The target was phenylalanine--tRNA ligase subunit alpha from unclassified Alphaproteobacteria.

Target sequence: MAELSRDEVAEVLGPVGDSVAAEIIATGVSKADLVAARDRVVRDRKSQTPGPPLKPGAFARVVDILERTHGIWGEAGGSLE

Starting antibody Fv, numbered sequentially along each chain: VH: QVQLVQSGAEVKKPGSSVKVSCKASGGTSDNLLISWVRQAPGQGLEWMGWIFPILGNKNYAQKFQGRVIITADESSNTAYMELNSLKSEDTAVYYCAKVYRSSSSSGKESIYIALDIWGQGTMVTVSS VL: DIVLTQTPLSLPVSLGDQASISCRSSQSLLHSNGNTYLHWYLQKPGQSPKLLIYKVSNRFSGVPDRFSGSGSGTDFTLKISRVEAEDLGVYFCSQNDLQLPYTFGAGTKLELK

Predicted complex (target, then binder):
Amino acid sequence: MAELSRDEVAEVLGPVGDSVAAEIIATGVSKADLVAARDRVVRDRKSQTPGPPLKPGAFARVVDILERTHGIWGEAGGSLE
Amino acid sequence: QVQLVQSGAEVKKPGSSVKVSCKASGGTSDNLLISWVRQAPGQGLEWMGWIFPILGNKNYAQKFQGRVIITADESSNTAYMELNSLKSEDTAVYYCAKVYRSSSSSGKESIYIALDIWGQGTMVTVSS
Amino acid sequence: DIVLTQTPLSLPVSLGDQASISCRSSQSLLHSNGNTYLHWYLQKPGQSPKLLIYKVSNRFSGVPDRFSGSGSGTDFTLKISRVEAEDLGVYFCSQNDLQLPYTFGAGTKLELK
Repeated sequence: MAELSRDEVAEVLGPVGDSVAAEIIATGVSKADLVAARDRVVRDRKSQTPGPPLKPGAFARVVDILERTHGIWGEAGGSLE
Repeated sequence: QVQLVQSGAEVKKPGSSVKVSCKASGGTSDNLLISWVRQAPGQGLEWMGWIFPILGNKNYAQKFQGRVIITADESSNTAYMELNSLKSEDTAVYYCAKVYRSSSSSGKESIYIALDIWGQGTMVTVSS
Repeated sequence: DIVLTQTPLSLPVSLGDQASISCRSSQSLLHSNGNTYLHWYLQKPGQSPKLLIYKVSNRFSGVPDRFSGSGSGTDFTLKISRVEAEDLGVYFCSQNDLQLPYTFGAGTKLELK
């Protein structure tokens, strides 16, 4: 499997800062897993109910990154909804 | 190919608000980054902010901070720009536009470049 | 804010002429990644702007090769090698991805003599 590129991170998440992109890439997840992590975070926000607990691993780390770093999508200090 | 269709022209009084819609059709909406740009009569173009609709992340130009609210409804593929406390100098055509995503060869650069697809524009007139 | 200054503000031409439009930035547009995020748009009367050139010199899909962009740092040029009727309108340069707000030049109206 090819390593996740910065282009792929930006395609899935929109503008992100260099440090966030590097952190996500370092987890080793595929583009498909990044999409799934994004979709889970979006679904959890809409439902206001957490999904099932995630087992430890690269996917859970990406979900955690997305949850911790919300509001910094697109380096220019994007607002949370 | 993505197309952006905006709501119709509006005439507003000073102090009121306007909310302009921008519906995306064709292509995939879950990867769109949408900017809002306005053009006052006889003047140039002025960037107001952007939104990434699938995540709801957004950013506003400082000039509009506190008066503009940019939102999106991902399920309807529609972005919205609301401008409050309108003044006569807010009279303009308001555009939504898709940000072009180009390929990057380095992984150290933004792939979001220029505005490649524009809505037809929405004239907002603010007069007493 | 980064100010983009276009010259001339009005450019009268005859069809078939070569046209040249200048855009000068108040500060360097060279990004730390080596790219320059300077773009050109054409707005025809009664229409929305359309992208012509991105990142100084890259023609957008469907843009004829009579359009070319050049420049670096603070000085940029759009050239049209042989003006056609469909080229008439207002040309804007813009910068984005350096600092907020993203900004545009005031425009250059390309019009018939």

All structures and binding effects described here were predicted by computation, and none was measured.

Step 1 paired heavy-chain E109G with light-chain L100H, and computed binding went up relative to the starting design. In CDR-H3, E109 had grazed target R6, and the glycine grazed target D7 instead. Position 100 in CDR-L3 made no steady contact as either leucine or histidine. The antibody shifted on the target, but such faint contacts did not explain the gain, and neither substitution could be credited alone. This design became the reference, the best so far and the base for the next step.

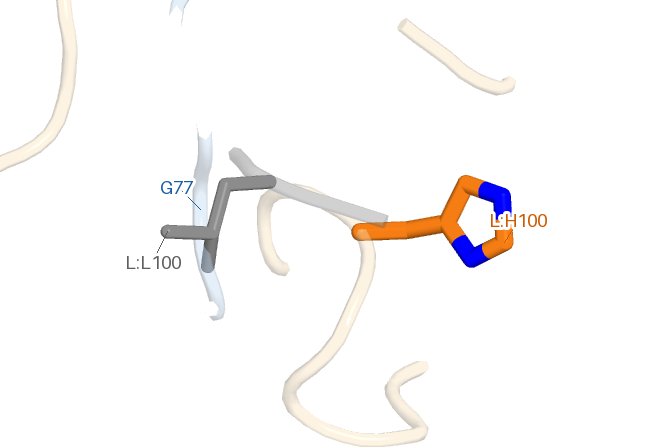
Light-chain L100H near target G77, with the old binder laid onto the new pose, the old side chain in gray, the new one in orange and the target in blue. In every panel, a dashed line is a polar contact in that particular model; only those that persist from model to model count as bonds in the text.

With heavy-chain W50T in step 2, the modelled interface deteriorated sharply. The CDR-H2 tryptophan had rested against target P15, whereas the threonine variant could not be placed reliably on the target. A broad aromatic face is a good partner for a proline ring, and a small, polar threonine probably could not supply that surface. W50 was retained.

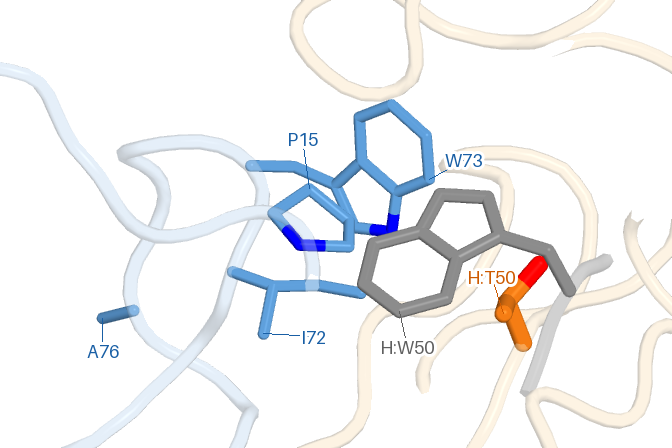
Heavy-chain W50T with target P15, I72, W73 and A76.

Step 3 introduced heavy-chain I54L/L55I/N59D, and computed binding went far down. In the reference CDR-H2, I54 packed against target R38, L55 lay on target L13 and W73 and made a backbone hydrogen bond to target R45, and N59 skimmed target G77 and G78. The variant had no dependable pose to compare. Exchanging leucine and isoleucine preserves hydrophobicity but moves the branch point, which may have spoiled a close fit, while the aspartate added a charge. These effects could not be separated, and all three substitutions were dropped.

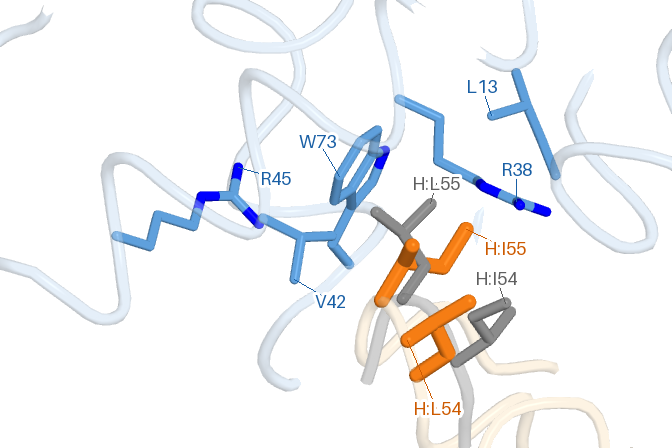
Heavy-chain I54L/L55I with target L13, R38, V42, R45 and W73.

Heavy-chain Y112L, in step 4, sent computed binding steeply down. The CDR-H3 tyrosine had hydrogen-bonded to the backbone of target A10 while covering target A10, G14 and P15. With leucine, no trustworthy binding arrangement emerged. Leucine has neither a flat ring nor a side-chain hydrogen-bond donor, and either absence could have mattered against this exposed stretch of backbone. The reference kept its tyrosine.

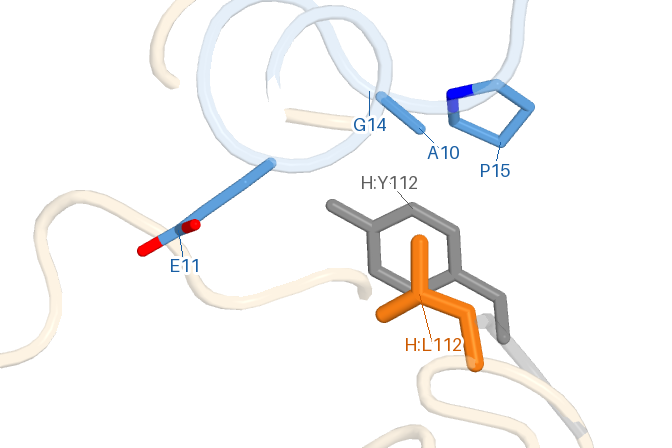
Heavy-chain Y112L, laid onto the earlier design's pose, with target A10, E11, G14 and P15.

In step 5, light-chain Q99L improved the modelled interface. The CDR-L3 glutamine had brushed target D18, and the leucine made similarly light contact with target S79 and L80. The clearer changes were in the heavy chain, where N31 gained a hydrogen bond to the backbone of target E11, and both S106 and the backbone of G109 gained hydrogen bonds to target D7. The benefit may therefore have been indirect, arising from how the neighbouring loops settled. The variant became the reference.

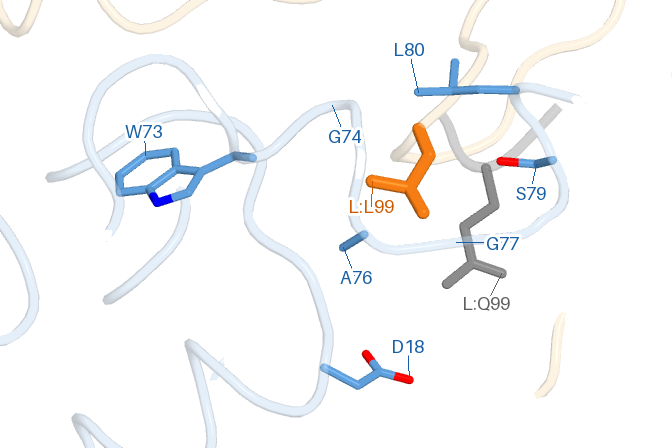
Light-chain Q99L with nearby target residues, including D18, S79 and L80.

Step 6 combined heavy-chain P53I with light-chain L99Y/P101H, and computed binding went up. Heavy-chain position 53 had no steady target contact before or after. In CDR-L3, Y99 lightly met target G17, D18 and G74 in place of S79 and L80, and H101 just reached target G77, where the proline had made no lasting contact.

CDR-H2 meanwhile engaged a target loop more fully. Heavy-chain W50 now packed against target W73, heavy-chain N57 met target G71, and heavy-chain K58 formed a backbone-to-backbone hydrogen bond with that glycine. Heavy-chain S106 and G109 gave up their bonds to target D7. Removing the rigid proline may have let CDR-H2 adjust, although no variant tested that substitution alone. All three were carried into the new reference.

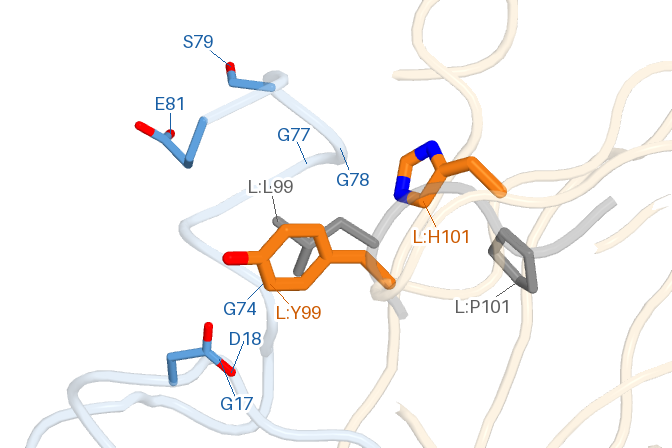
Light-chain L99Y/P101H with nearby target residues, including G17, D18, G74 and G77.

After heavy-chain Y112W in step 7, computed binding was essentially unchanged. Tryptophan reproduced the tyrosine's hydrogen bond to the backbone of target A10 and its packing over target A10, G14 and P15. Elsewhere, heavy-chain R101 gained contact with target E11, while heavy-chain K58 and N59 lost their hydrogen bonds to the target's G71–W73 backbone. Taken with the leucine result, this suggested that position 112 was suited to an aromatic ring bearing a hydrogen-bond donor. With no clear gain, the reference stayed as it was.

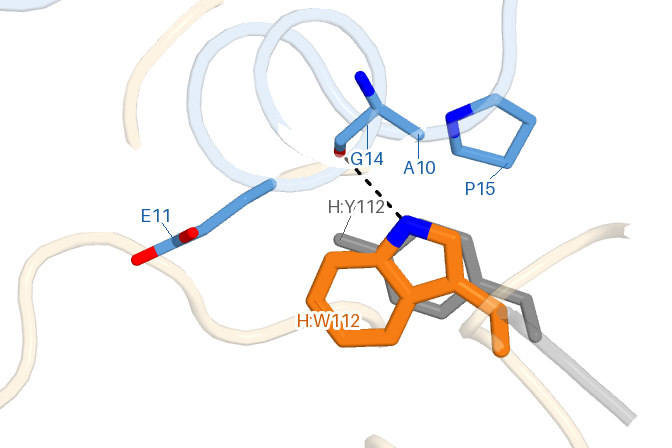
Heavy-chain Y112W with target A10, E11, G14 and P15.

Step 8 made heavy-chain F52L, and the modelled interface deteriorated severely. The CDR-H2 phenylalanine had spanned target V12, L13 and G14, but leucine reached only L13. Heavy-chain W50, L55 and I111 also lost their packing on target W73, L13 and A10, respectively. New backbone hydrogen bonds from heavy-chain K108 and G109 to target D7 did not compensate, nor did contact between light-chain Y99 and target V16. Hydrophobicity alone was apparently insufficient here, and the ring's breadth may also have supported neighbouring contacts. F52 was kept.

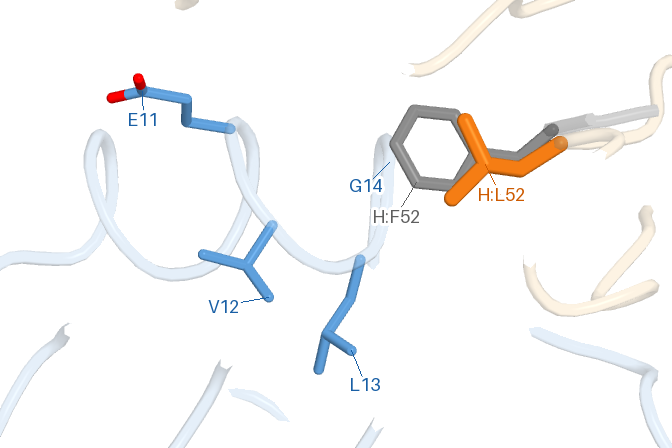
Heavy-chain F52L with target E11, V12, L13 and G14.

Heavy-chain F52M/I54L and light-chain Y99R came together in step 9, and computed binding went down heavily. Methionine held only target G14 from the phenylalanine's former patch, and L54 had no steady contact where isoleucine had met target R38. Light-chain R99 packed against target S79, replacing the tyrosine's faint contacts. The pose moved, heavy-chain N31 lost its bond to target E11, and heavy-chain W50 and N57 came away from target W73 and G71. Loss of the ring at position 52 was a plausible contributor, given step 8, but its share was unknown. The variant was set aside.

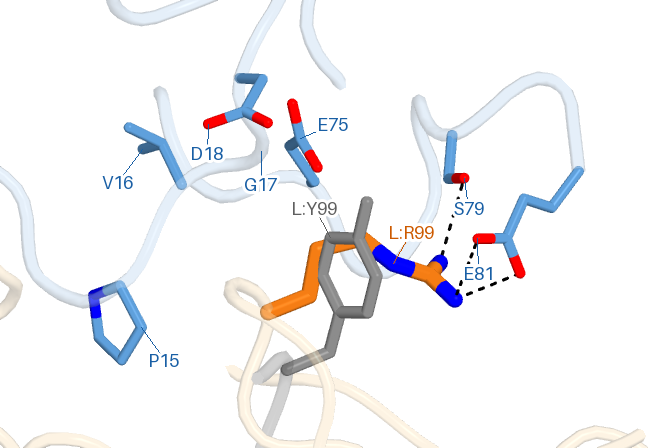
Light-chain Y99R with nearby target residues, including G17, D18, E75 and S79.

In step 10, heavy-chain F52L/I54N with light-chain H100L caused the modelled interface to deteriorate greatly. L52 only skimmed target L13 and G14, and the polar N54 traded packing on target R38 for a glancing contact with target K46. Light-chain H100 had by now come to rest on target P15, and leucine did the same. In the shifted pose, CDR-H3 gained contacts with target D7 and E8, but CDR-H2 lost packing on target W73 and hydrogen bonds to target R45 and G71. Extra contact with the acidic helix seemed a poor exchange for the CDR-H2 interactions, and nothing was carried forward.

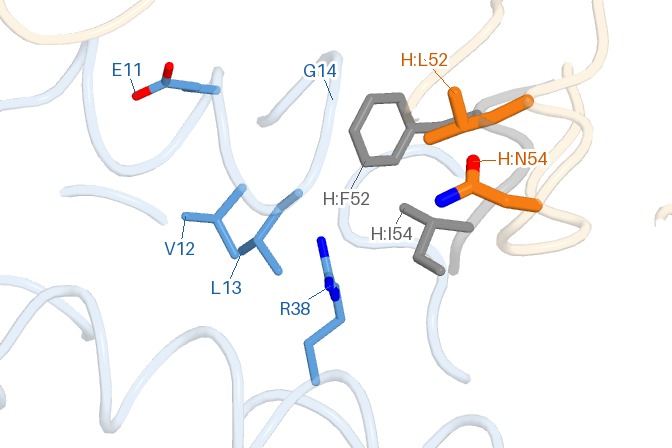
Heavy-chain F52L/I54N with target E11, V12, L13, G14 and R38.

Step 11 tested heavy-chain G109A/I111N, and computed binding went down. In CDR-H3, I111 had lain along target D7, A10 and E11, on one face of a helix, whereas asparagine offered only a backbone hydrogen bond to D7. A109 brushed target R6 and D7, where the glycine had no steady contact. Heavy-chain R101 gained a salt bridge to target D7, among other new contacts, but CDR-H2 lost interactions with target G71 and W73. Giving up nonpolar cover on the helix was a likely cost, though the alanine could also have restricted the loop. The reference was unchanged.

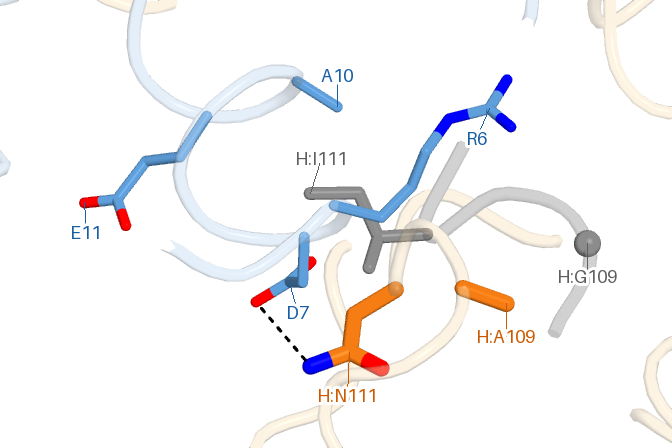
Heavy-chain G109A/I111N with target R6, D7, A10 and E11.

With heavy-chain L33F/S105E/I111V in step 12, the modelled interface deteriorated. In CDR-H1, F33 packed on target P15 as leucine had. S105 had hydrogen-bonded to target D7 through both backbone and side chain, but glutamate hardly touched it, perhaps because the like charges repelled. The shorter V111 kept target D7 and E11 but missed A10, and heavy-chain Y112 lost its bond to that alanine's backbone. Heavy-chain K58 also lost its backbone pairing with the target. Gains elsewhere, including a salt bridge from heavy-chain R101 to target E11, fell short. No single substitution could be blamed, and none was kept.

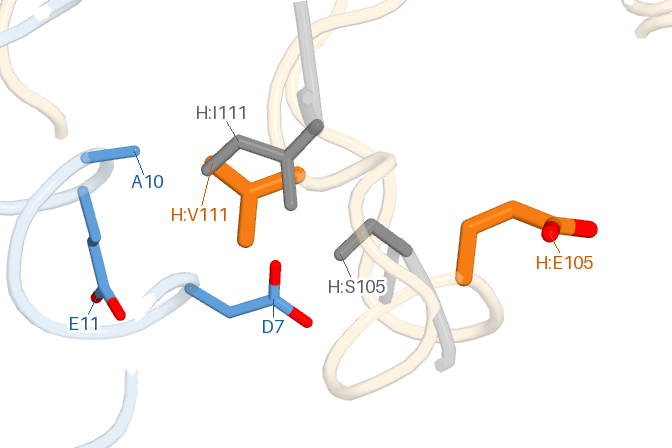
Heavy-chain S105E/I111V with target D7, A10 and E11.

Heavy-chain F52Q/L55I/N59L, in step 13, drove computed binding far down. In the reference, F52 covered target V12 through G14, L55 packed on target L13 and R38 with a backbone bond to target R45, and N59 bonded to the backbone of target W73. The variant's placement was too uncertain to show new contacts. It had exchanged an aromatic ring for an amide, altered the branching at position 55 and removed a hydrogen-bonding side chain, any of which might have hurt. It was discarded.

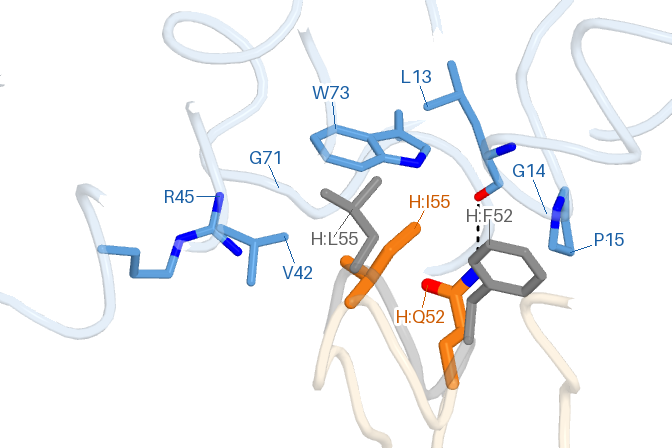
Heavy-chain F52Q/L55I with nearby target residues, including L13, G14, R45 and W73.

Step 14 joined two earlier substitutions as heavy-chain F52L/Y112W, and computed binding went down. L52 again held only target L13. W112 kept the hydrogen bond to target A10 and packed on target A10, E11 and P15, so neither residue now covered target G14. The antibody shifted, gaining contacts at target D7, E8 and V16, while heavy-chain W50 and N59 lost theirs with target W73. The decline was smaller than with F52L alone, so tryptophan may have cushioned it, though the contacts did not show how. The reference stood.

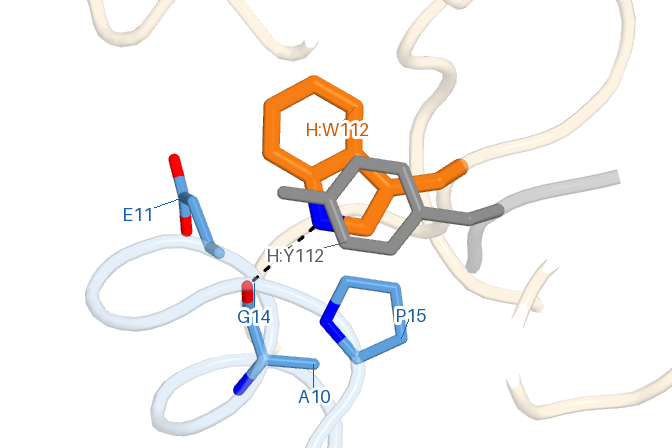
Heavy-chain Y112W beside target A10, E11, G14 and P15.

In step 15, heavy-chain I54D/K58P/G109P made the modelled interface deteriorate drastically. I54 had packed on target R38, K58 had paired backbones with target G71 and W73 while resting on target I72, and G109 had no steady contact. No credible pose was found for the variant. Proline lacks a backbone amide hydrogen and would be expected to disrupt the pairing at position 58. Aspartate removed a nonpolar surface, and the other proline may have stiffened CDR-H3, so the cause remained unresolved. These substitutions were rejected.

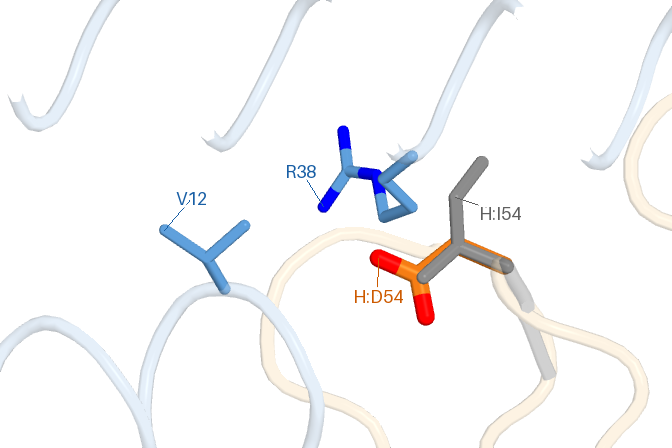
Heavy-chain I54D, laid onto the earlier design's pose, with target V12 and R38.

The best design overall was the reference from step 6, which differed from the start by heavy-chain P53I/E109G and light-chain Q99Y/L100H/P101H. Its computed binding was far above that of the start, and its interface was predicted with moderate confidence.

Final sequence: VH: QVQLVQSGAEVKKPGSSVKVSCKASGGTSDNLLISWVRQAPGQGLEWMGWIFIILGNKNYAQKFQGRVIITADESSNTAYMELNSLKSEDTAVYYCAKVYRSSSSSGKGSIYIALDIWGQGTMVTVSS VL: DIVLTQTPLSLPVSLGDQASISCRSSQSLLHSNGNTYLHWYLQKPGQSPKLLIYKVSNRFSGVPDRFSGSGSGTDFTLKISRVEAEDLGVYFCSQNDLYHHYTFGAGTKLELK

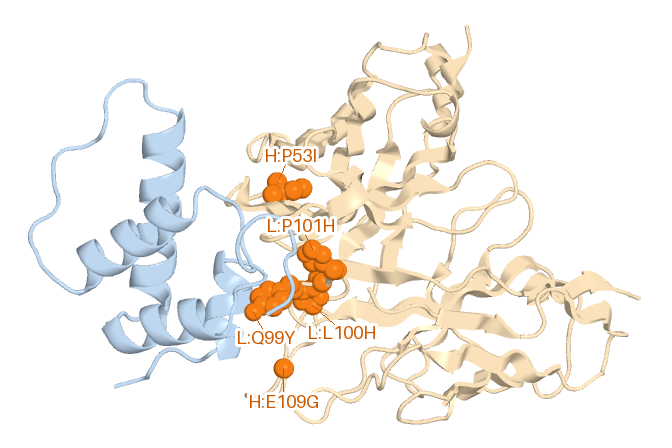
The whole final complex, with the target in pale blue, the binder in pale orange and the side chains that differ from the start as orange spheres.

The predictions favored a binder that covered target A10 through P15 with heavy-chain aromatics: tryptophan at 50, phenylalanine at 52, and tyrosine or tryptophan at 112 to hydrogen-bond to the target backbone. Heavy-chain L33 and light-chain H100 added packing on target P15. On the weaker evidence of combined substitutions, the predictions also favored nonpolar heavy-chain I54 and L55 against target R38 and L13, heavy-chain I111 along the acidic helix, and a small hydrogen-bonding residue at heavy-chain 105 beside target D7. The preferred design held the target's G71–W73 loop through the backbone of heavy-chain K58 and the asparagines flanking it.

Predicted gains came from positions with little direct contact, in CDR-L3 and at heavy-chain 53 and 109. The clearest thing to avoid was a nonaromatic residue at heavy-chain 50, 52 or 112. Less certainly, the predictions disfavored polar replacements at heavy-chain 54 or 111, altered branching at 54 or 55, glutamate at 105 and proline at 58.